User: A phenylalanine on a strand of a bacterial MBL fold metallo-hydrolase lies at the centre of the site this nanobody faces.

Target: MTSQSLPVHEGMIIPFAGHKISVIETPGHSEGGVCFLVDGNLFVGDTLFRHSIGRYDLHGSDGEALFHSIRKKLYKLPDDTKVYPGHEMDTDIGHEKKYNMFVKGKIQ

Starting nanobody: EVQLVESGGGLVQAGGSLRLSCAASGFTFGINPMTWYRQAPGKEREWVAAILRGGITYYADSVKGRFTISRDNSKNTVYLQMNSLKPEDTAVYYCNVILLSSRRPLTPYWGQGTQVTVSS

Predicted starting complex, target first:
């Protein structure tokens, strides 16, 4: 069976196993950066990592957009929101708000 | 290319057990949600169980307590252990993956299905 791509956008809700996947656009690492939220579990790809953030020095990256995405969107989620990066250890929003020095601008 | 291949179906008496397997390839296994669906004759395809990263699992009400979804990342395989089977569990069972990533767009993929028949 051949599948077509499913386009996603900010605020979209995708039904999933009797639950809902919420789409949050988080540009910065790439122009098309997105995160997915399912029942307090946030799948962030390469946007946010434990004690780090995605690279923004590549073609098509935008550091100010990345900081905005994290501070103004992801950090607005409840502190106990679990965070699952595309690779690396899981973390949570509360931990990163407290200890992520890259988002605070103290480390480049 | 993404491929999902189900196996382990068959004929079983009511009250019996079967374990279905879904062998996956062509994508990074273990980070994307994977779901078992089923479709009985004359009915719409319905979700049965799903597994997400971090050990998160969901079950349809009709199978809770009887079915267990699990994943072995070393074998790129998702399992559905089906216990206490009932005739109404008779269906073709399908494996599904939705590729969640920081890039758009998403692509849902389906296997070809495996038949489960539960007799009285």
């Amino acid at each position: 069976m051949t599948s077509q791509s499913l386009p996603v956008h900010e605020g979209m809700i995708i039904p999933f196993a009797g639950h809902k996947i919420s789409v949050i656009e988080t540009p910065g690492h790439s122009e098309g950066g997105v995160c997915f939220l399912v029942d307090g579990n946030l799948f962030v790809g390469d946007t946010l990592f434990r004690h780090s953030i995605g690279r923004y020095d590549l073609h098509g990256s935008d550091g100010e957009a990345l900081f905005h995405s994290i501070r103004k969107k992801l950090y607005k989620l409840p502190d106990d929101t679990k965070v699952y990066p595309g690779h690396e250890m899981d973390t949570d929003i509360g931990h990163e708000k407290k200890y992520n020095m890259f988002v605070k601008g103290k480390i480049q | 290319e993404v491929q999902l291949v189900e196996s382990g179906g068959g004929l079983v008496q009511a009250g019996g057990s079967l374990r279905l397997s879904c062998a996956a390839s062509g994508f990074t296994f273990g980070i994307n949600p994977m779901t078992w669906y089923r479709q009985a004759p004359g009915k719409e395809r319905e979700w049965v169980a799903a597994i997400l990263r971090g050990g998160i699992t969901y079950y349809a009400d009709s199978v809770k307590g009887r079915f267990t979804i699990s994943r072995d990342n070393s074998k790129n395989t998702v399992y559905l252990q089906m216990n206490s089977l009932k005739p109404e569990d008779t269906a073709v069972y399908y494996c599904n993956v939705i590729l969640l990533s920081s890039r758009r767009p998403l692509t849902p993929y389906w296997g070809q299905g495996t038949q489960v028949t539960v007799s009285s």

How do they meet?

Model: Target Phe16 is surrounded by binder Pro33, Ala50, Leu52 and Tyr58, while CDR3 runs along the target's N-terminal strand. All structures and binding effects here are computed predictions, not laboratory measurements. Each variant makes replacements in the template, meaning the best nanobody so far.

User: Binder Arg104 touches target Val8 and Val34 and forms a salt bridge with Glu25. Does Arg104→His improve predicted binding over the template?

Model: No, predicted binding is on a par, so the template stays. The shorter histidine makes no steady target contact, which suggests the salt bridge is dispensable.

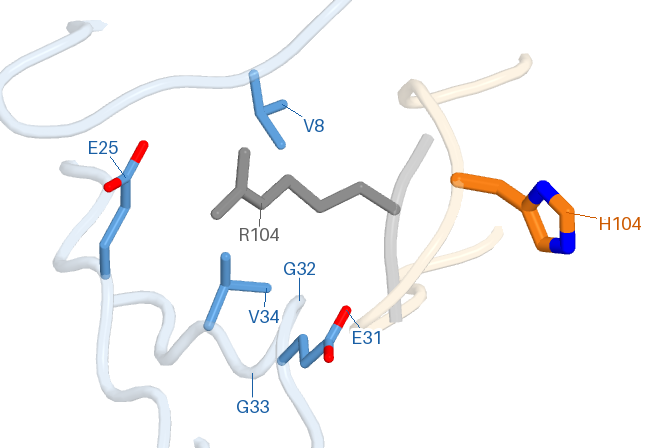
Arg104→His is shown near Val8, Glu25 and Val34, with the old side chain gray, the new one orange and target residues blue. Only one of the repeated predictions is pictured each time, with dashes for its possible hydrogen bonds; the discussion ignores those that don't recur across predictions.

User: Binder Tyr58 lies against target Phe16, Ala17 and His19 and hydrogen-bonds to Asp39. Does Tyr58→Val weaken modelled binding?

Model: Yes, it is predicted to weaken it greatly. No reliable pose emerges. Valine probably cannot span this patch as the ring does, and it has no hydroxyl for target Asp39.

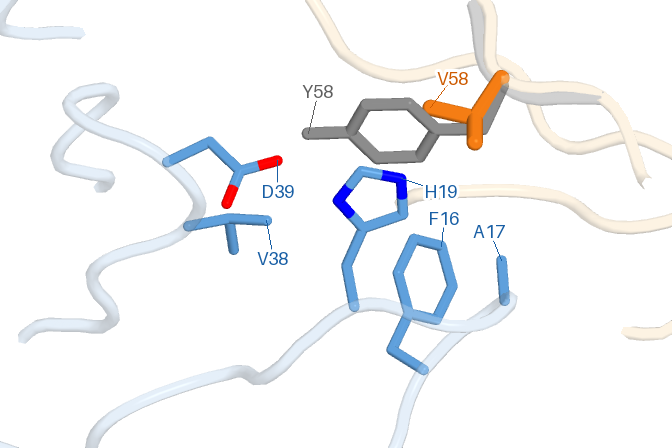
Tyr58→Val is overlaid on the template's pose beside target Phe16, His19 and Asp39.

User: Binder Thr35 grazes target Phe16, binder Leu52 rests on target Phe16, Val38 and Phe43, and binder Ile56 meets target Asn41. Would a variant with Thr35→Ser, Leu52→Lys and Ile56→Val be expected to bind less well?

Model: Yes, far less well in the prediction, with no trustworthy placement. Lysine's charge may suit that hydrophobic cluster poorly, but the three effects cannot be separated.

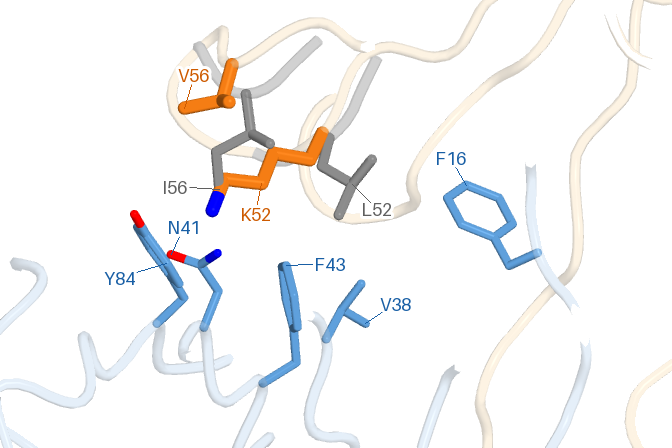
Leu52→Lys and Ile56→Val are overlaid on the template's pose near target Phe16, Val38, Asn41 and Phe43.

User: Binder Ala50 touches target Phe16, binder Gly54 skims target Tyr84, and binder Thr107 hydrogen-bonds to target Ser5. Should the combination Ala50→Thr, Gly54→Leu and Thr107→Val be avoided?

Model: Yes, predicted binding drops sharply, and the new contacts are uncertain. Added bulk in CDR2 or the loss of threonine's hydroxyl in CDR3 could be responsible.

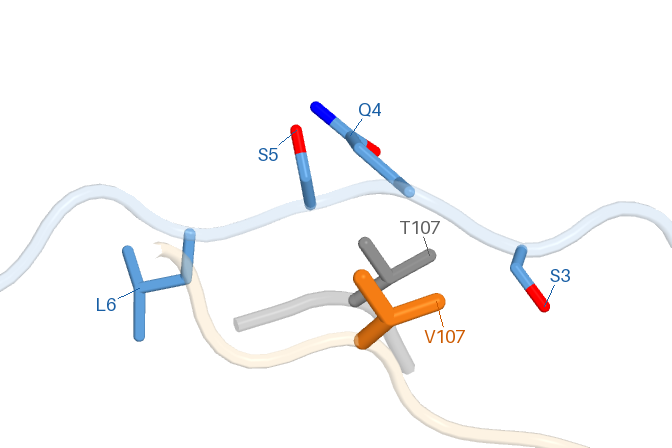
Thr107→Val appears beside target Ser3, Gln4, Ser5 and Leu6.

User: Binder Leu100 sits against target Phe36 and Phe43. True or false: Leu100→Ser would impair modelled recognition?

Model: True, predicted recognition is severely impaired, and the nanobody finds no dependable position. A small polar side chain probably leaves those two aromatic rings uncovered.

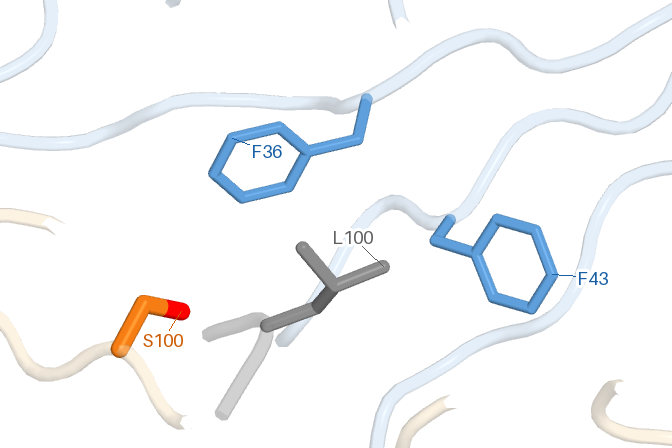
Leu100→Ser is overlaid on the template's pose against target Phe36 and Phe43.

User: Binder Leu52 and Ile56 cover the patch around target Val38 and Asn41, while binder Tyr109 brushes target Ser3. Does a variant with Leu52→Met, Ile56→Ser and Tyr109→Glu bind less well in the model?

Model: Yes, it is predicted to bind far less well, without a convincing pose. Methionine is hydrophobic but may lack leucine's fit, though either accompanying replacement could also be the cause.

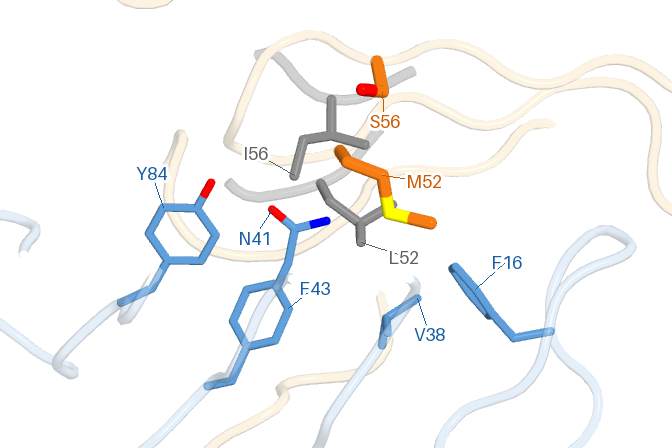
Leu52→Met and Ile56→Ser appear near target Phe16, Val38, Asn41 and Phe43.

User: Binder Leu100 contacts target Phe36 and Phe43, binder Ser102 skims target Ser30, Gly32, Gly33 and Val34, and binder Tyr109 grazes target Ser3. Do Leu100→Gln, Ser102→Asp and Tyr109→Arg together improve predicted binding?

Model: No, predicted binding declines steeply, and no contacts can be trusted. A polar residue at binder position 100 is again a plausible cause, though two new charges complicate the reading.

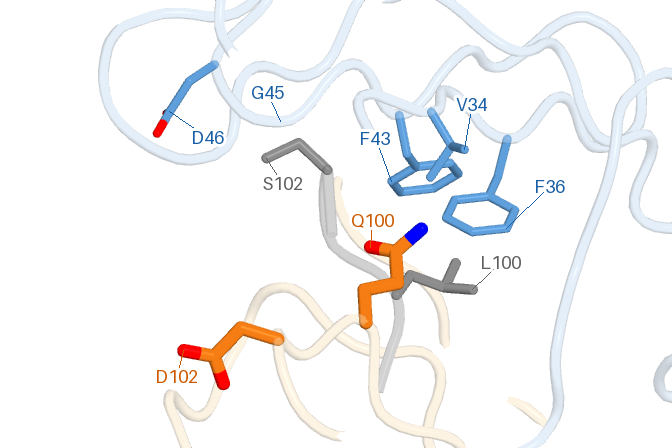
Leu100→Gln and Ser102→Asp are overlaid on the template's pose near target Val34, Phe36, Phe43 and Asp46.

User: Binder Ile56 leans on target Asn41, and binder Ser102 only just reaches target Val34 and the preceding loop. Does Ile56→Ser with Ser102→Trp weaken modelled binding?

Model: Yes, the predicted loss is large, and the complex has no reliable arrangement. Tryptophan may be too bulky here, but serine's share is unknown.

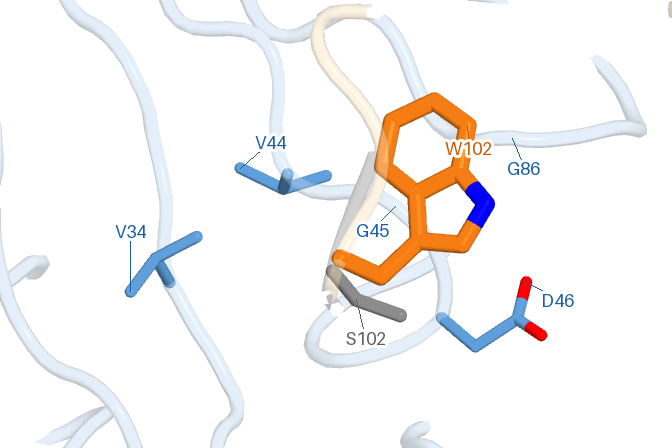
Ser102→Trp is shown among target Val34, Val44, Gly45, Asp46 and Gly86.

User: Binder Leu52 nestles among target Phe16, Val38 and Phe43, and binder Thr107 hydrogen-bonds to target Ser5. Would Leu52→Thr with Thr107→Leu be expected to bind less well?

Model: Yes, far less well by prediction, with no credible pose. Threonine offers less hydrophobic surface and leucine has no hydroxyl, so either replacement might hurt.

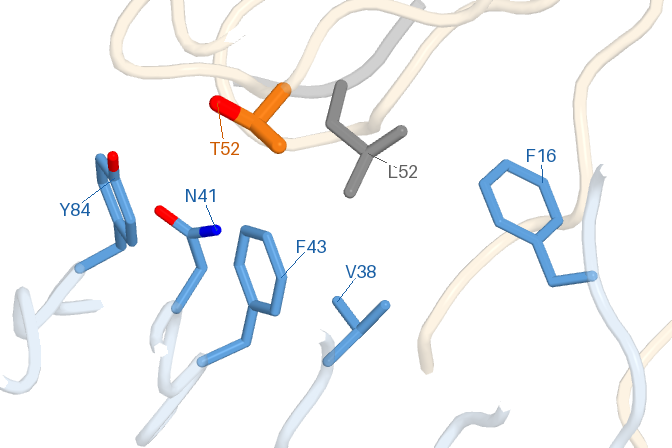
Leu52→Thr is shown facing target Phe16, Val38 and Phe43.

User: Binder Leu99 has no steady target contact, binder Pro105 lies along target Ser5, Leu6 and Pro7, and the backbone of binder Pro108 hydrogen-bonds to target Ser3. Should the combination Leu99→Ile, Pro105→Arg and Pro108→Glu be avoided?

Model: No, it boosts predicted binding, and all three enter the template. Binder Ile99 still lacks a steady contact, while binder Arg105 hydrogen-bonds to target Ser5 and touches Leu6 and Pro7. Binder Glu108 and Arg104 pair backbone to backbone with target Gln4 and Val8, respectively, although binder Leu100 loses target Phe43. Proline has no backbone NH and restricts the chain, so removing two may help CDR3 pair with the target strand. No single replacement can take the credit.

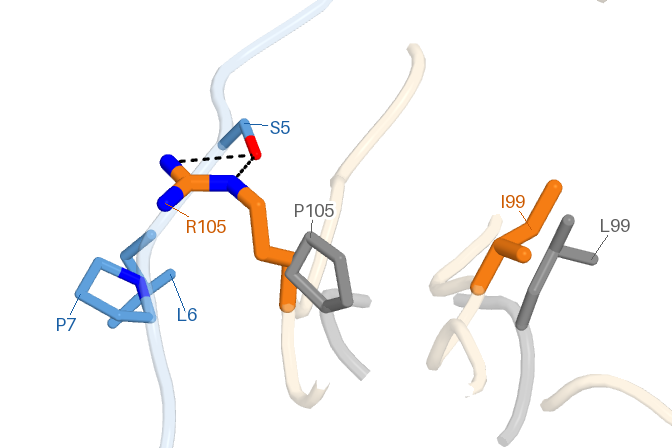
Pro105→Arg and Leu99→Ile are shown with target Ser5, Leu6 and Pro7.

User: Binder Tyr58 now touches target Phe16, His19 and Val38 and hydrogen-bonds to Asp39. True or false: Tyr58→Lys would impair modelled recognition?

Model: True, predicted recognition is impaired. Lysine keeps target His19 and forms a salt bridge with Asp39, but loses Phe16 and Val38. The charge pair apparently cannot make up for the ring's packing.

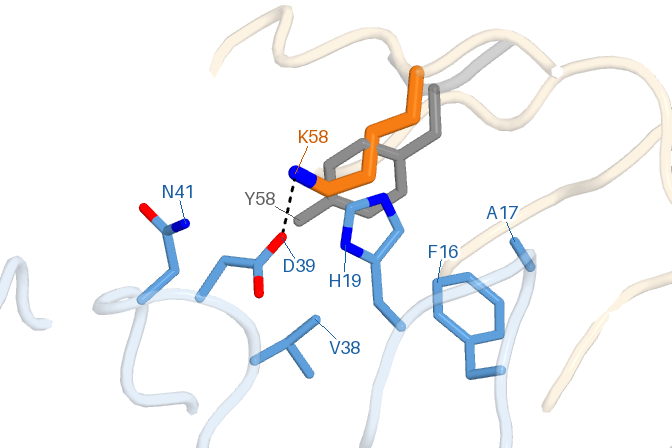
Tyr58→Lys appears beside target Phe16, His19, Val38 and Asp39.

User: Binder Leu106 touches target Leu6, Val8 and Ile14, and shares a backbone hydrogen bond with Leu6. Does the Leu106→Val variant bind less well in the model?

Model: No, it is predicted to bind about as well, and the template keeps leucine. Valine preserves the backbone bond and trades packing against target Leu6 for Phe36, so a smaller hydrophobic residue seems sufficient.

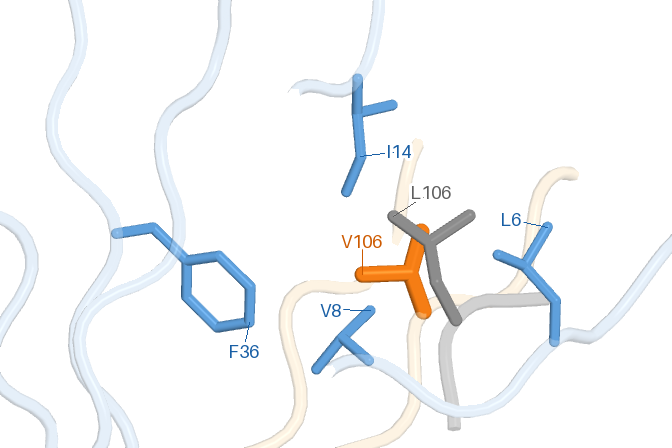
Leu106→Val is shown among target Leu6, Val8, Ile14 and Phe36.

User: Binder Leu52 contacts target Phe16, Val38 and Phe43, while binder Arg105 and Glu108 hydrogen-bond to target Ser5 and Gln4, respectively. Do Leu52→Ser, Arg105→Pro and Glu108→Gly together improve predicted binding?

Model: No, predicted binding declines greatly, leaving the pose uncertain. The variant may disturb hydrophobic packing and strand pairing at once.

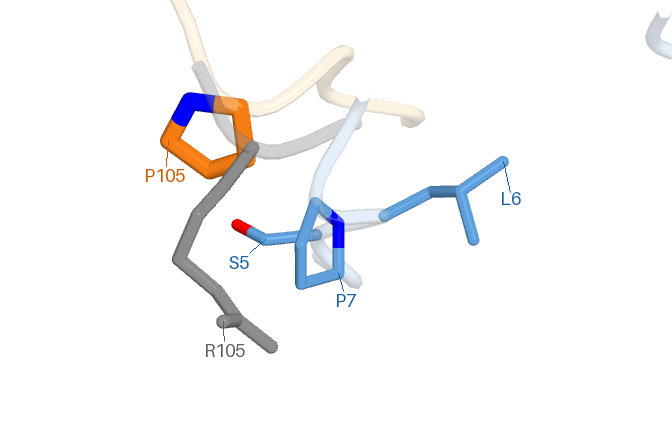
Arg105→Pro appears alongside target Ser5, Leu6 and Pro7.

User: Binder Ile98 rests on target Phe16. Does Ile98→Leu weaken modelled binding?

Model: No, predicted binding looks unaffected, and the template is unchanged. Leucine touches the same ring, probably because the two isomers offer similar hydrophobic surface.

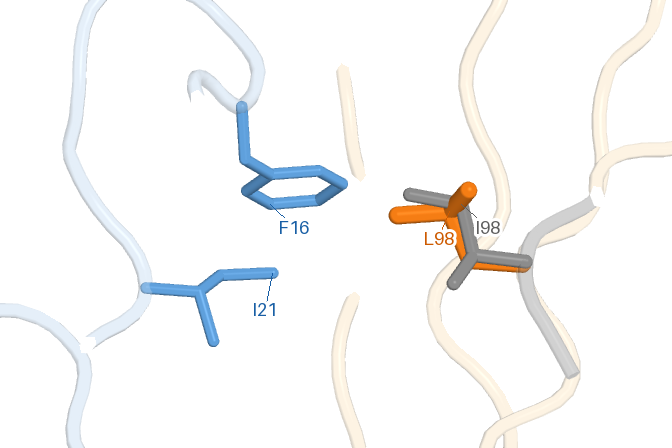
Ile98→Leu is shown near target Phe16 and Ile21.

User: Binder Ile98 meets target Phe16, and binder Leu100 meets target Phe36. Would Ile98→Val with Leu100→Phe be expected to bind less well?

Model: No, it is predicted to bind better and becomes the template. Valine keeps target Phe16, while phenylalanine reaches target Ile21, Phe36 and Phe43. Elsewhere, binder Arg53 gains a salt bridge with target Asp90. The larger ring plausibly fills the hydrophobic patch better, though valine may contribute.

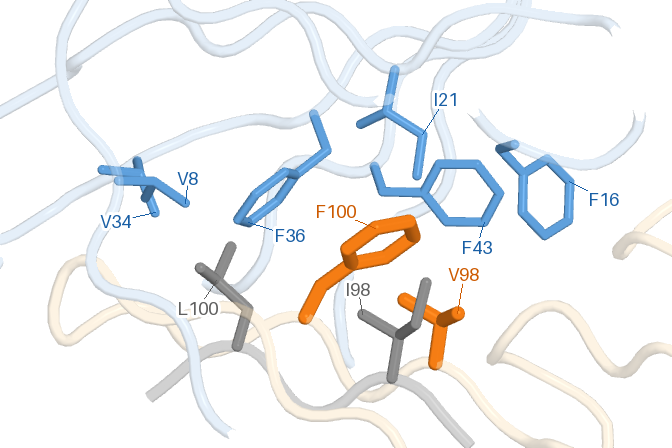
Leu100→Phe and Ile98→Val appear against target Phe16, Ile21, Phe36 and Phe43.

User: Binder Ile56 lies against target Asn41. Should Ile56→Thr be avoided?

Model: No, it boosts predicted binding and joins the template. Threonine only grazes target Asn41, but binder Leu52 now reaches that residue and binder Pro33 gains target Phe43. A smaller, more polar side chain may let its neighbours settle closer; its own contacts do not explain the gain.

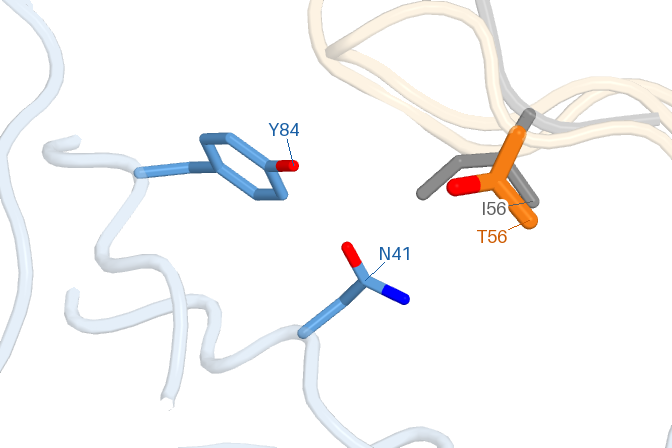
Ile56→Thr is shown beside target Asn41 and Tyr84.

User: Binder Leu52 now touches target Phe16, Val38 and Asn41, and binder Phe100 covers target Ile21, Phe36 and Phe43. True or false: Leu52→Ile with Phe100→Ile would impair modelled recognition?

Model: True, predicted recognition suffers badly. Binder Ile52 trades target Val38 for Phe43, binder Ile100 keeps only target Phe36, and binder Val98 loses target Phe16. Both new residues are hydrophobic, so shape and size probably matter at one or both positions.

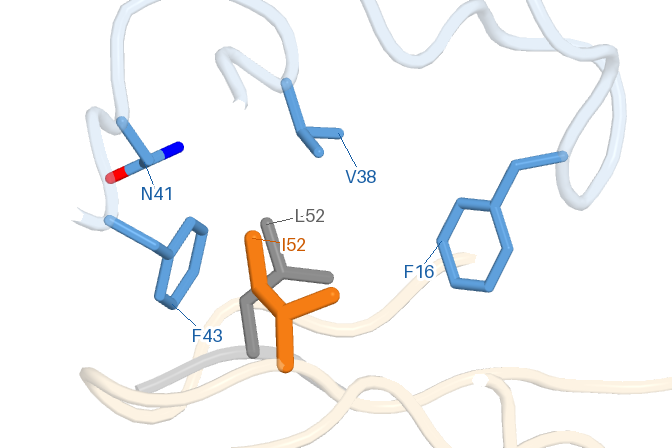
Leu52→Ile appears among target Phe16, Val38, Asn41 and Phe43.

User: Phe100→Gly removes the binder ring that contacts target Ile21, Phe36 and Phe43. Does this variant bind less well in the model?

Model: Yes, it is predicted to bind less well. Glycine scarcely reaches target Phe36, and binder Val98 loses target Phe16. The missing ring probably leaves a gap over the hydrophobic patch.

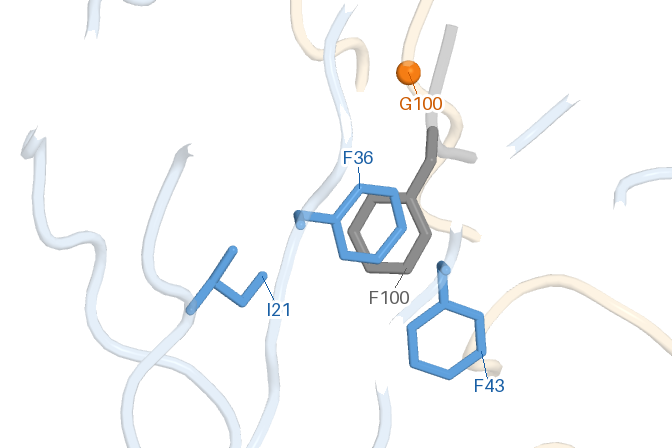
Phe100→Gly is shown facing target Ile21, Phe36 and Phe43.

User: Which design is best overall?

Model: It carries Ile56→Thr, Ile98→Val, Leu99→Ile, Leu100→Phe, Pro105→Arg and Pro108→Glu. It is predicted to bind far better than the starting nanobody, with a confidently modelled interface.

Final nanobody: EVQLVESGGGLVQAGGSLRLSCAASGFTFGINPMTWYRQAPGKEREWVAAILRGGTTYYADSVKGRFTISRDNSKNTVYLQMNSLKPEDTAVYYCNVVIFSSRRRLTEYWGQGTQVTVSS

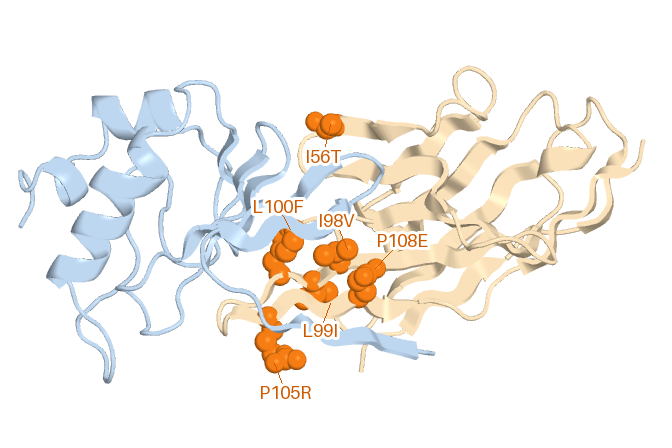
The whole final complex shows the target in pale blue and the binder in pale orange, with side chains that differ from the start as orange spheres.

User: What does this target want from a binder?

Model: The predictions favor close hydrophobic cover over target Phe16, Ile21, Phe36, Val38 and Phe43. On the binder, that means Phe100 alongside an aliphatic residue at 98, and Tyr58, which offers both a ring and a hydrogen bond to target Asp39. Binder Leu52 looks worth keeping: every variant replacing it fares far worse, though none changes it alone. At binder position 56, threonine is preferred to isoleucine.

They also favor a CDR3 that pairs its backbone with target Gln4, Leu6 and Val8, as seen with arginine and glutamate replacing the prolines at binder positions 105 and 108. Side chains along this stretch have some latitude, with histidine tolerated at 104 and valine at 106.

The predictions argue against valine or lysine at binder position 58, against tiny or polar residues at 100, and against assuming that a new salt bridge can compensate for lost aromatic packing.